The target is a Peptoniphilaceae protein that contains a replicative helicase inhibitor G39P N-terminal domain. The site is largely helical, a surface of nonpolar side chains interspersed with charged and polar ones.

Target sequence: MTISNDDRAVAECLSVLKAAYPQYKFLTDHAMMELWHRKLSVLDSEKRRLAIEFWINTERFPPAISDIYELCSPKSLPNKDWSEAWQIVQRAIQRFGASREIEAMKWLQSEDPMTAEAARRLGFQNCCLSQNIAQERANFRMIYQSMEEKQEADERFMRLPVGLRYGERSEDIAKLDINERTIESVSLFKAGD

Starting design, a 63-residue minibinder: MSEEERKKVEKAAEEAIKKHGGEPTREQLKDFVDKALDIAEEFGVDVIDAIEAHFEFNRYLQS

Predicted structure:
Amino acid sequence: MTISNDDRAVAECLSVLKAAYPQYKFLTDHAMMELWHRKLSVLDSEKRRLAIEFWINTERFPPAISDIYELCSPKSLPNKDWSEAWQIVQRAIQRFGASREIEAMKWLQSEDPMTAEAARRLGFQNCCLSQNIAQERANFRMIYQSMEEKQEADERFMRLPVGLRYGERSEDIAKLDINERTIESVSLFKAGD
Amino acid sequence: MSEEERKKVEKAAEEAIKKHGGEPTREQLKDFVDKALDIAEEFGVDVIDAIEAHFEFNRYLQS
């Protein structure tokens, strides 16, 4: 088998994982190395590197292959504009009021989970009772935009196209039509750059 | 890094590779150490562990 630059990149990723968890019997035999090599080879090179870095910074035990795949999965649809999200909150205020917060938050969750979380951080009941709705709107915008910034940072780390395959045969990747269509049909995430 | 620290790492690297049945040339040893230092700095992992792992996977790729 000819050793490609991608093969070397995968081996580096696996070397990092093994070095990060030296107290575990992880990637110790040839069959395990071969399985991991093959499974990681189909992932986008940048995203698998970022997934591994994220894992070693957050977890005390080595990952399963599925943990790396999960970190590489495409995430969510584009977020609503903050002003659209605020309109949804205003509808919840009008429909439910301060006395029905549980119902309002459940309804918000079904309409838009990100809006619901921003409303929770703002304080839905406090917002309903506020005498300064302009300030509540400004606070909501700040909260929502902060959440968007955090989400974009997280998605940059976990944004990997599903279905990209790096063939085991050198017959090759000249089947770009398949790869391009796979990327287009699966990728609906924002570019975080 | 000081020359003394570099030499200690190189000696430890040579010992680790020899334990795994390798006999690196001076140039190969330098390349392994340079790579492992980069990995250790970037990912915050132990240099000797990085050297051993890098050697094992380089050997796997050649098998």
């Amino acid at each position: 088998m000819t050793i490609s630059n991608d093969d070397r990149a995968v081996a580096e990723c696996l070397s990092v994982l093994k070095a990060a968890y030296p107290q575990y019997k992880f990637l110790t035999d040839h069959a395990m190395m071969e399985l991991w090599h093959r499974k990681l080879s189909v992932l986008d090179s940048e995203k698998r590197r970022l997934a591994i870095e994220f894992w070693i910074n957050t977890e005390r035990f080595p990952p399963a292959i599925s943990d790396i795949y999960e970190l590489c999965s495409p995430k969510s649809l584009p977020n609503k504009d903050w002003s659209e999200a605020w309109q949804i909150v205003q509808r919840a205020i009008q429909r439910f009021g301060a006395s029905r917060e549980i119902e309002a938050m459940k309804w918000l969750q079904s309409e838009d989970p990100m809006t619901a979380e921003a409303a929770r951080r703002l304080g839905f009941q406090n917002c309903c009772l506020s005498q300064n709705i302009a300030q509540e709107r400004a606070n909501f915008r700040m909260i929502y935009q902060s959440m968007e910034e955090k989400q974009e940072a997280d998605e940059r780390f976990m944004r990997l196209p599903v279905g990209l395959r790096y063939g085991e045969r050198s017959e090759d990747i000249a089947k770009l039509d398949i790869n391009e269509r796979t990327i287009e049909s699966v990728s609906l995430f924002k570019a975080g750059d | 890094m000081s020359e003394e620290e570099r030499k200690k790492v190189e000696k430890a690297a040579e010992e680790a590779i020899k334990k795994h049945g390798g006999e690196p040339t001076r140039e190969q040893l330098k390349d392994f150490v340079d790579k492992a230092l980069d990995i250790a700095e970037e990912f915050g992992v132990d240099v000797i562990d990085a050297i051993e792992a890098h050697f094992e996977f380089n050997r796997y790729l050649q098998s």

The binder meets the site with its second and third helices and the loop between them. Structures and effects alike are computed by a prediction model, with nothing measured in the laboratory. Each step makes one substitution in the working design, the best so far, and is compared with it.

The first step, F57T, replaces a binder phenylalanine in helix 3 that lies against the target's Leu14, Ser15, Lys18, Leu27 and Met33. Computed binding goes down sharply, and the binder can no longer be placed reliably. Threonine is probably too short and polar to cover this mostly hydrophobic patch.

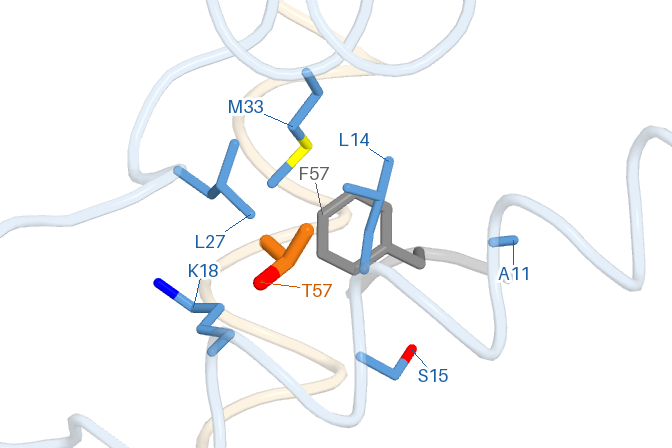
F57T overlaid on the earlier pose, with the old side chain gray, the new one orange, and target residues including Leu14, Leu27 and Met33 blue. These views use one predicted model apiece and draw its polar contacts as dashes; only those that persist from model to model count as bonds in the text.

In helix 2, I39L alters a residue that only grazes the target's Glu12 and Val16. Computed binding goes up, and the substitution is kept. The binder shifts, and its Leu39 rests against both residues. Moving the branch one carbon farther from the backbone seems to bring the same nonpolar bulk closer to the target.

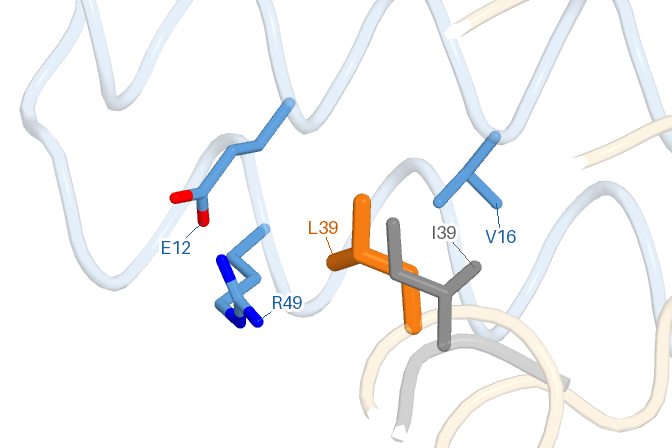
I39L with target residues Glu12, Val16 and Arg49.

A turn along that helix, F43E replaces a ring seated among the target's Val16, Arg49, Glu53 and Ile56. Computed binding goes far down, leaving no dependable pose. Although glutamate could in principle pair with Arg49, it probably sacrifices nonpolar packing and may be repelled by Glu53.

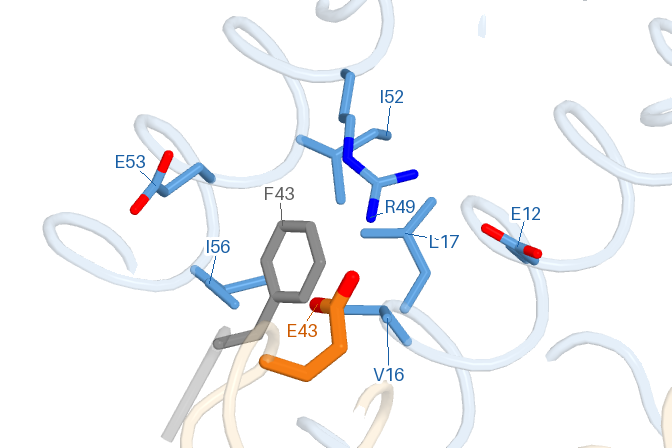
F43E overlaid on the earlier pose, among target residues including Val16, Arg49, Glu53 and Ile56.

D49P changes a helix 3 aspartate that touches the target's Ala19 and Pro22. With this step computed binding goes up, so Pro49 joins the working design. The proline touches only Ala19, and contacts alone do not explain the gain. It may help to remove a charge from a nonpolar surface, or to stiffen the backbone early in the helix.

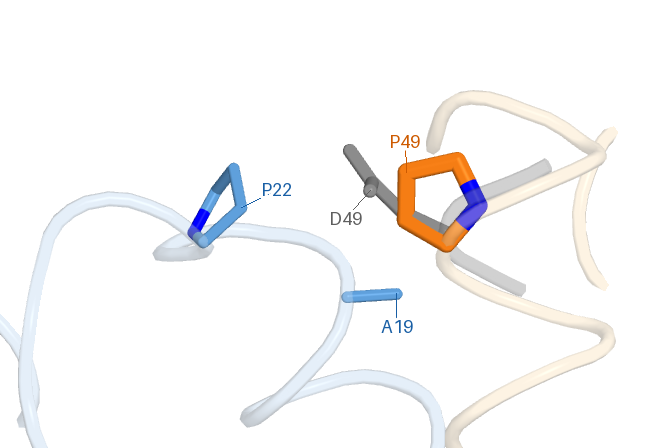
D49P beside the target's Ala19 and Pro22.

F43K returns to the binder ring that contacts the target's Val16, Arg49, Glu53 and Ile56. Computed binding goes down steeply. In a shifted pose, lysine retains only Ile56, hydrogen bonding to its backbone. Other contacts rearrange, and the salt bridge from binder Glu42 to target Arg49 is lost. Since either charge fares badly, the position appears to need a hydrophobic group.

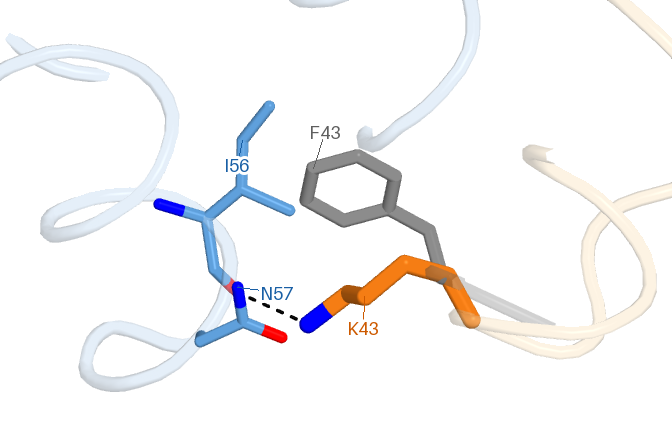
F43K near the target's Ile56 and Asn57, with the old binder overlaid on the new pose.

In the connecting loop, V45Y replaces a valine resting on the target's Ala19 and Ala20. Computed binding goes down by a wide margin, and no trustworthy pose emerges. Two alanines allow a close approach, which may leave too little room for a tyrosine ring.

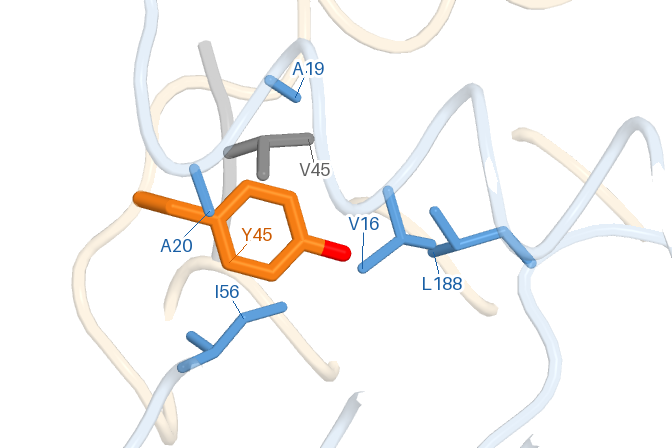
V45Y with target residues including Val16, Ala19 and Ala20.

L39N puts an amide of similar size in place of the binder leucine that meets the target's Glu12 and Val16. This sends computed binding far down. Asparagine keeps only Val16, and although helix 3 gains some contacts, binder Phe43 leaves target Ile56 and binder Tyr60 loses its hydrogen bond to target His37. Taken with isoleucine, the result suggests that both shape and nonpolar character matter here.

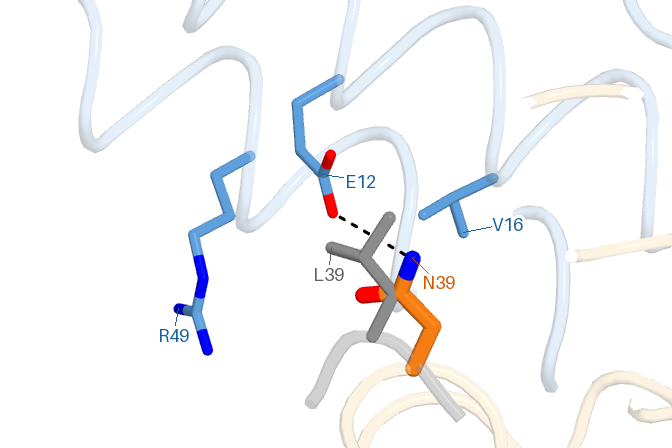
L39N with the target's Glu12, Val16 and Arg49.

F57L revisits the helix 3 ring, which in the working design touches the target's Leu14, Ser15, Leu27 and Met33. Computed binding goes up, and Leu57 is carried forward. It contacts just Leu14 and Met33. Leucine may preserve the essential hydrophobic contact that threonine cannot supply, while fitting more easily than phenylalanine.

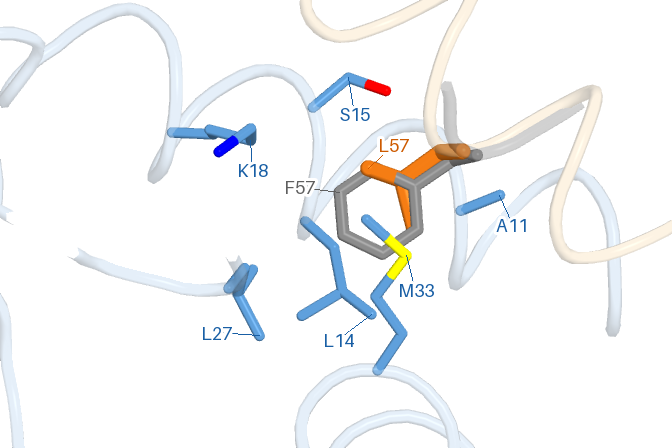
F57L among target residues including Leu14, Ser15, Leu27 and Met33.

P24M alters a binder loop residue with no persistent target contact. Computed binding goes down. The pose shifts, the methionine makes a backbone hydrogen bond to target Lys190, and binder Leu57 reaches target Ser15. These additions may not repay the loss of proline's restraint on the loop.

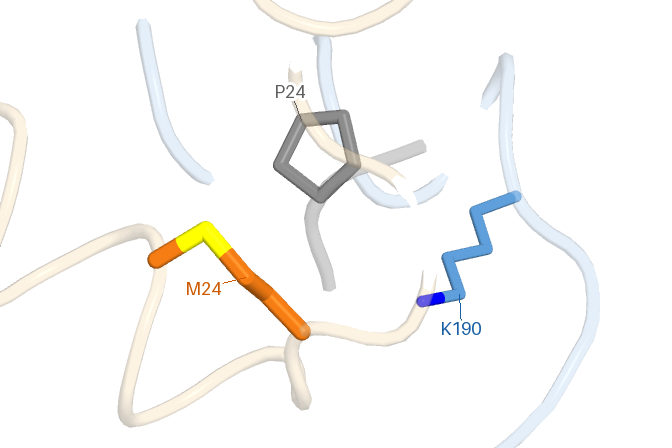
P24M and target Lys190, with the old binder overlaid on the new pose.

Late in helix 3, Y60T replaces a tyrosine that lies against the target's His30, Met33, Glu34 and His37 and hydrogen bonds to His37. Computed binding goes down heavily. Threonine hydrogen bonds to His30 and still touches Met33, but the binder moves and its Leu61 leaves target Ile3 and Asp7. A hydroxyl on a short side chain apparently cannot replace the ring's reach and breadth.

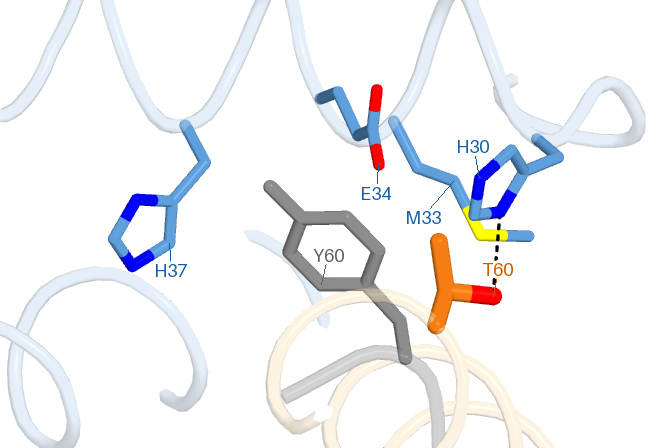
Y60T with target His30, Met33, Glu34 and His37.

V45M offers a longer, flexible side chain at the binder loop position over target Ala19 and Ala20. Computed binding goes a long way down. In the altered pose methionine touches Val16 and Ala19 but not Ala20, and despite new contacts along helix 3, binder Tyr60 loses its hydrogen bond to target His37. As with tyrosine at this loop position, excess bulk is the likely cause.

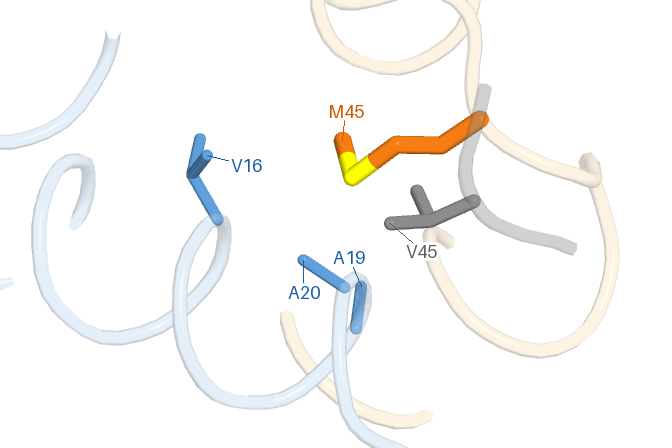
V45M near target Val16, Ala19 and Ala20, with the old binder overlaid on the new pose.

Y60Q exchanges the binder ring spanning target His30, Met33, Glu34 and His37 for a flexible amide. Computed binding goes down sharply, and the binder's placement becomes uncertain. Glutamine and threonine can both form hydrogen bonds, so the aromatic surface is probably what they lack.

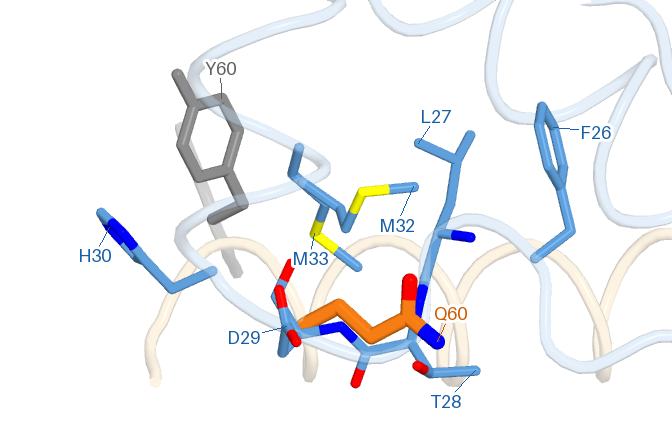
Y60Q overlaid on the earlier pose, with target residues including Leu27, His30 and Met33.

A50I enlarges a helix 3 residue that just brushes target Ala19. The step takes computed binding far down. Isoleucine does press against Ala19, but the binder shifts, bringing its Glu42 near the like charge of target Glu53. Packing with target Ile3, binder Phe43's contact with target Ile56 and the hydrogen bond to target His37 are all lost. The larger side chain seems to act as a wedge.

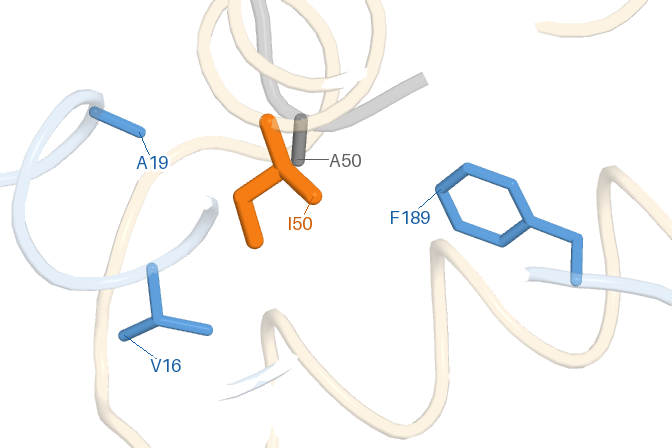
A50I with target Val16, Ala19 and Phe189, the old binder overlaid on the new pose.

A53S adds a hydroxyl to a helix 3 alanine lying against target Ser15 and Lys18. Here computed binding goes down. Serine keeps both contacts and hydrogen bonds to the backbone of Ser15. That bond may not offset the cost of taking a hydroxyl out of water, or serine's weaker preference for a helix.

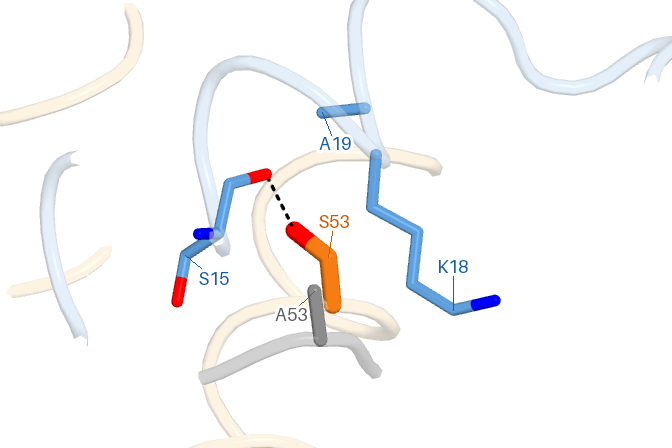
A53S with target Ser15, Lys18 and Ala19, the old binder overlaid on the new pose.

In helix 2, E42Y replaces the glutamate that forms a salt bridge with target Arg49. Computed binding goes down greatly. Tyrosine hydrogen bonds to target Glu53 and touches Leu176, in a shifted pose that also engages target Leu188 and Phe189. The lost charge pair probably helps position the binder in a way these new contacts do not.

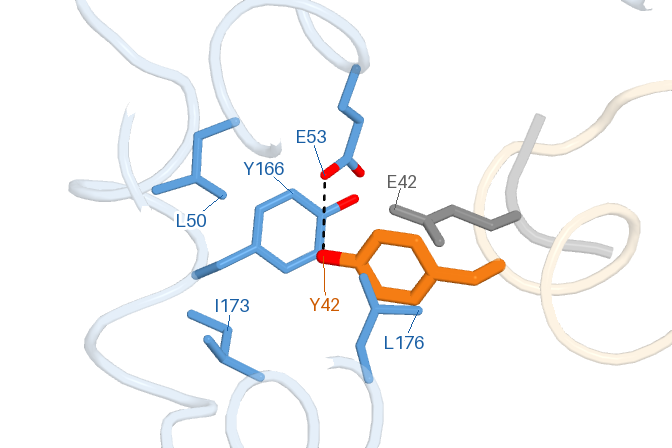
E42Y with target residues including Glu53 and Leu176, the old binder overlaid on the new pose.

L61K changes a leucine near the end of helix 3 that sits against target Ile3, Asp7 and Ala11. Computed binding goes down steeply, with no reliable pose. Any attraction to Asp7 is presumably outweighed by placing a charge against the two nonpolar residues.

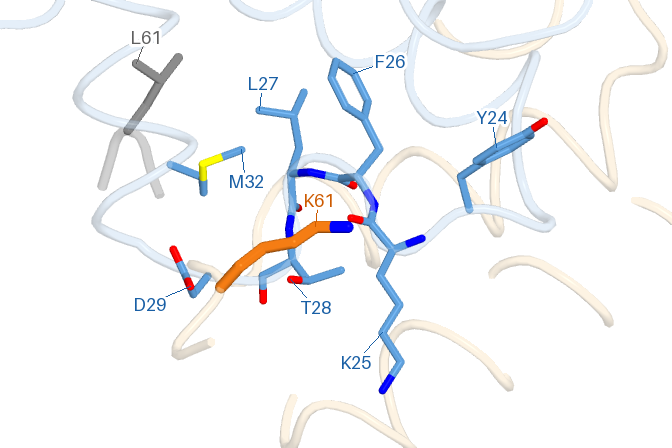
L61K overlaid on the earlier pose, with target residues including Tyr24, Phe26 and Leu27.

The best design carries I39L, D49P and F57L, and its computed binding is far above that of the starting design.

Final sequence: MSEEERKKVEKAAEEAIKKHGGEPTREQLKDFVDKALDLAEEFGVDVIPAIEAHFELNRYLQS

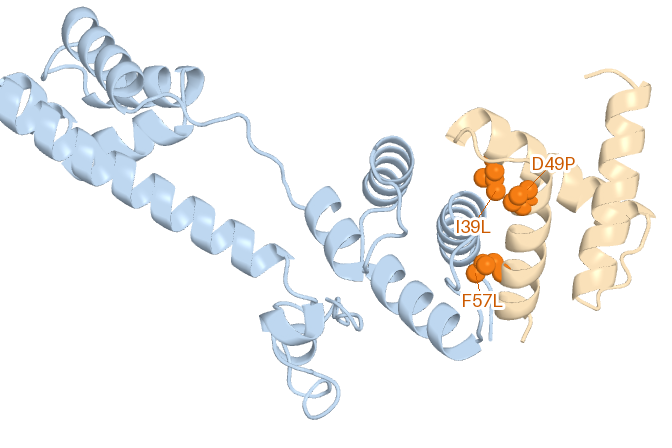
The final complex, with the target pale blue, the binder pale orange, and side chains that differ from the start as orange spheres.

For this target, the predictions favor a closely fitted hydrophobic face across two helices. On binder helix 2, that means leucine at 39 and phenylalanine at 43, both against target Val16. On helix 3, it means a medium-sized aliphatic residue at 57 for target Leu14 and Met33, tyrosine at 60 to reach from target His30 to His37, and leucine at 61 for target Ile3 and Ala11. Between these groups, the target stretch from Ser15 to Ala20 is best met by compact binder residues: Val45, Pro49, Ala50 and Ala53.

The confidently modelled final interface also has salt bridges from binder Lys35, Glu42 and Glu56 to target Glu12, Arg49 and Lys18, respectively, though only Glu42 is tested by substitution. The predictions disfavor polar or charged replacements within the hydrophobic face, extra bulk at binder positions 45 and 50, and exchanging Glu42 for tyrosine. Several variants gain a hydrogen bond yet lose computed binding, so a new contact is best judged by what happens to the rest of the interface.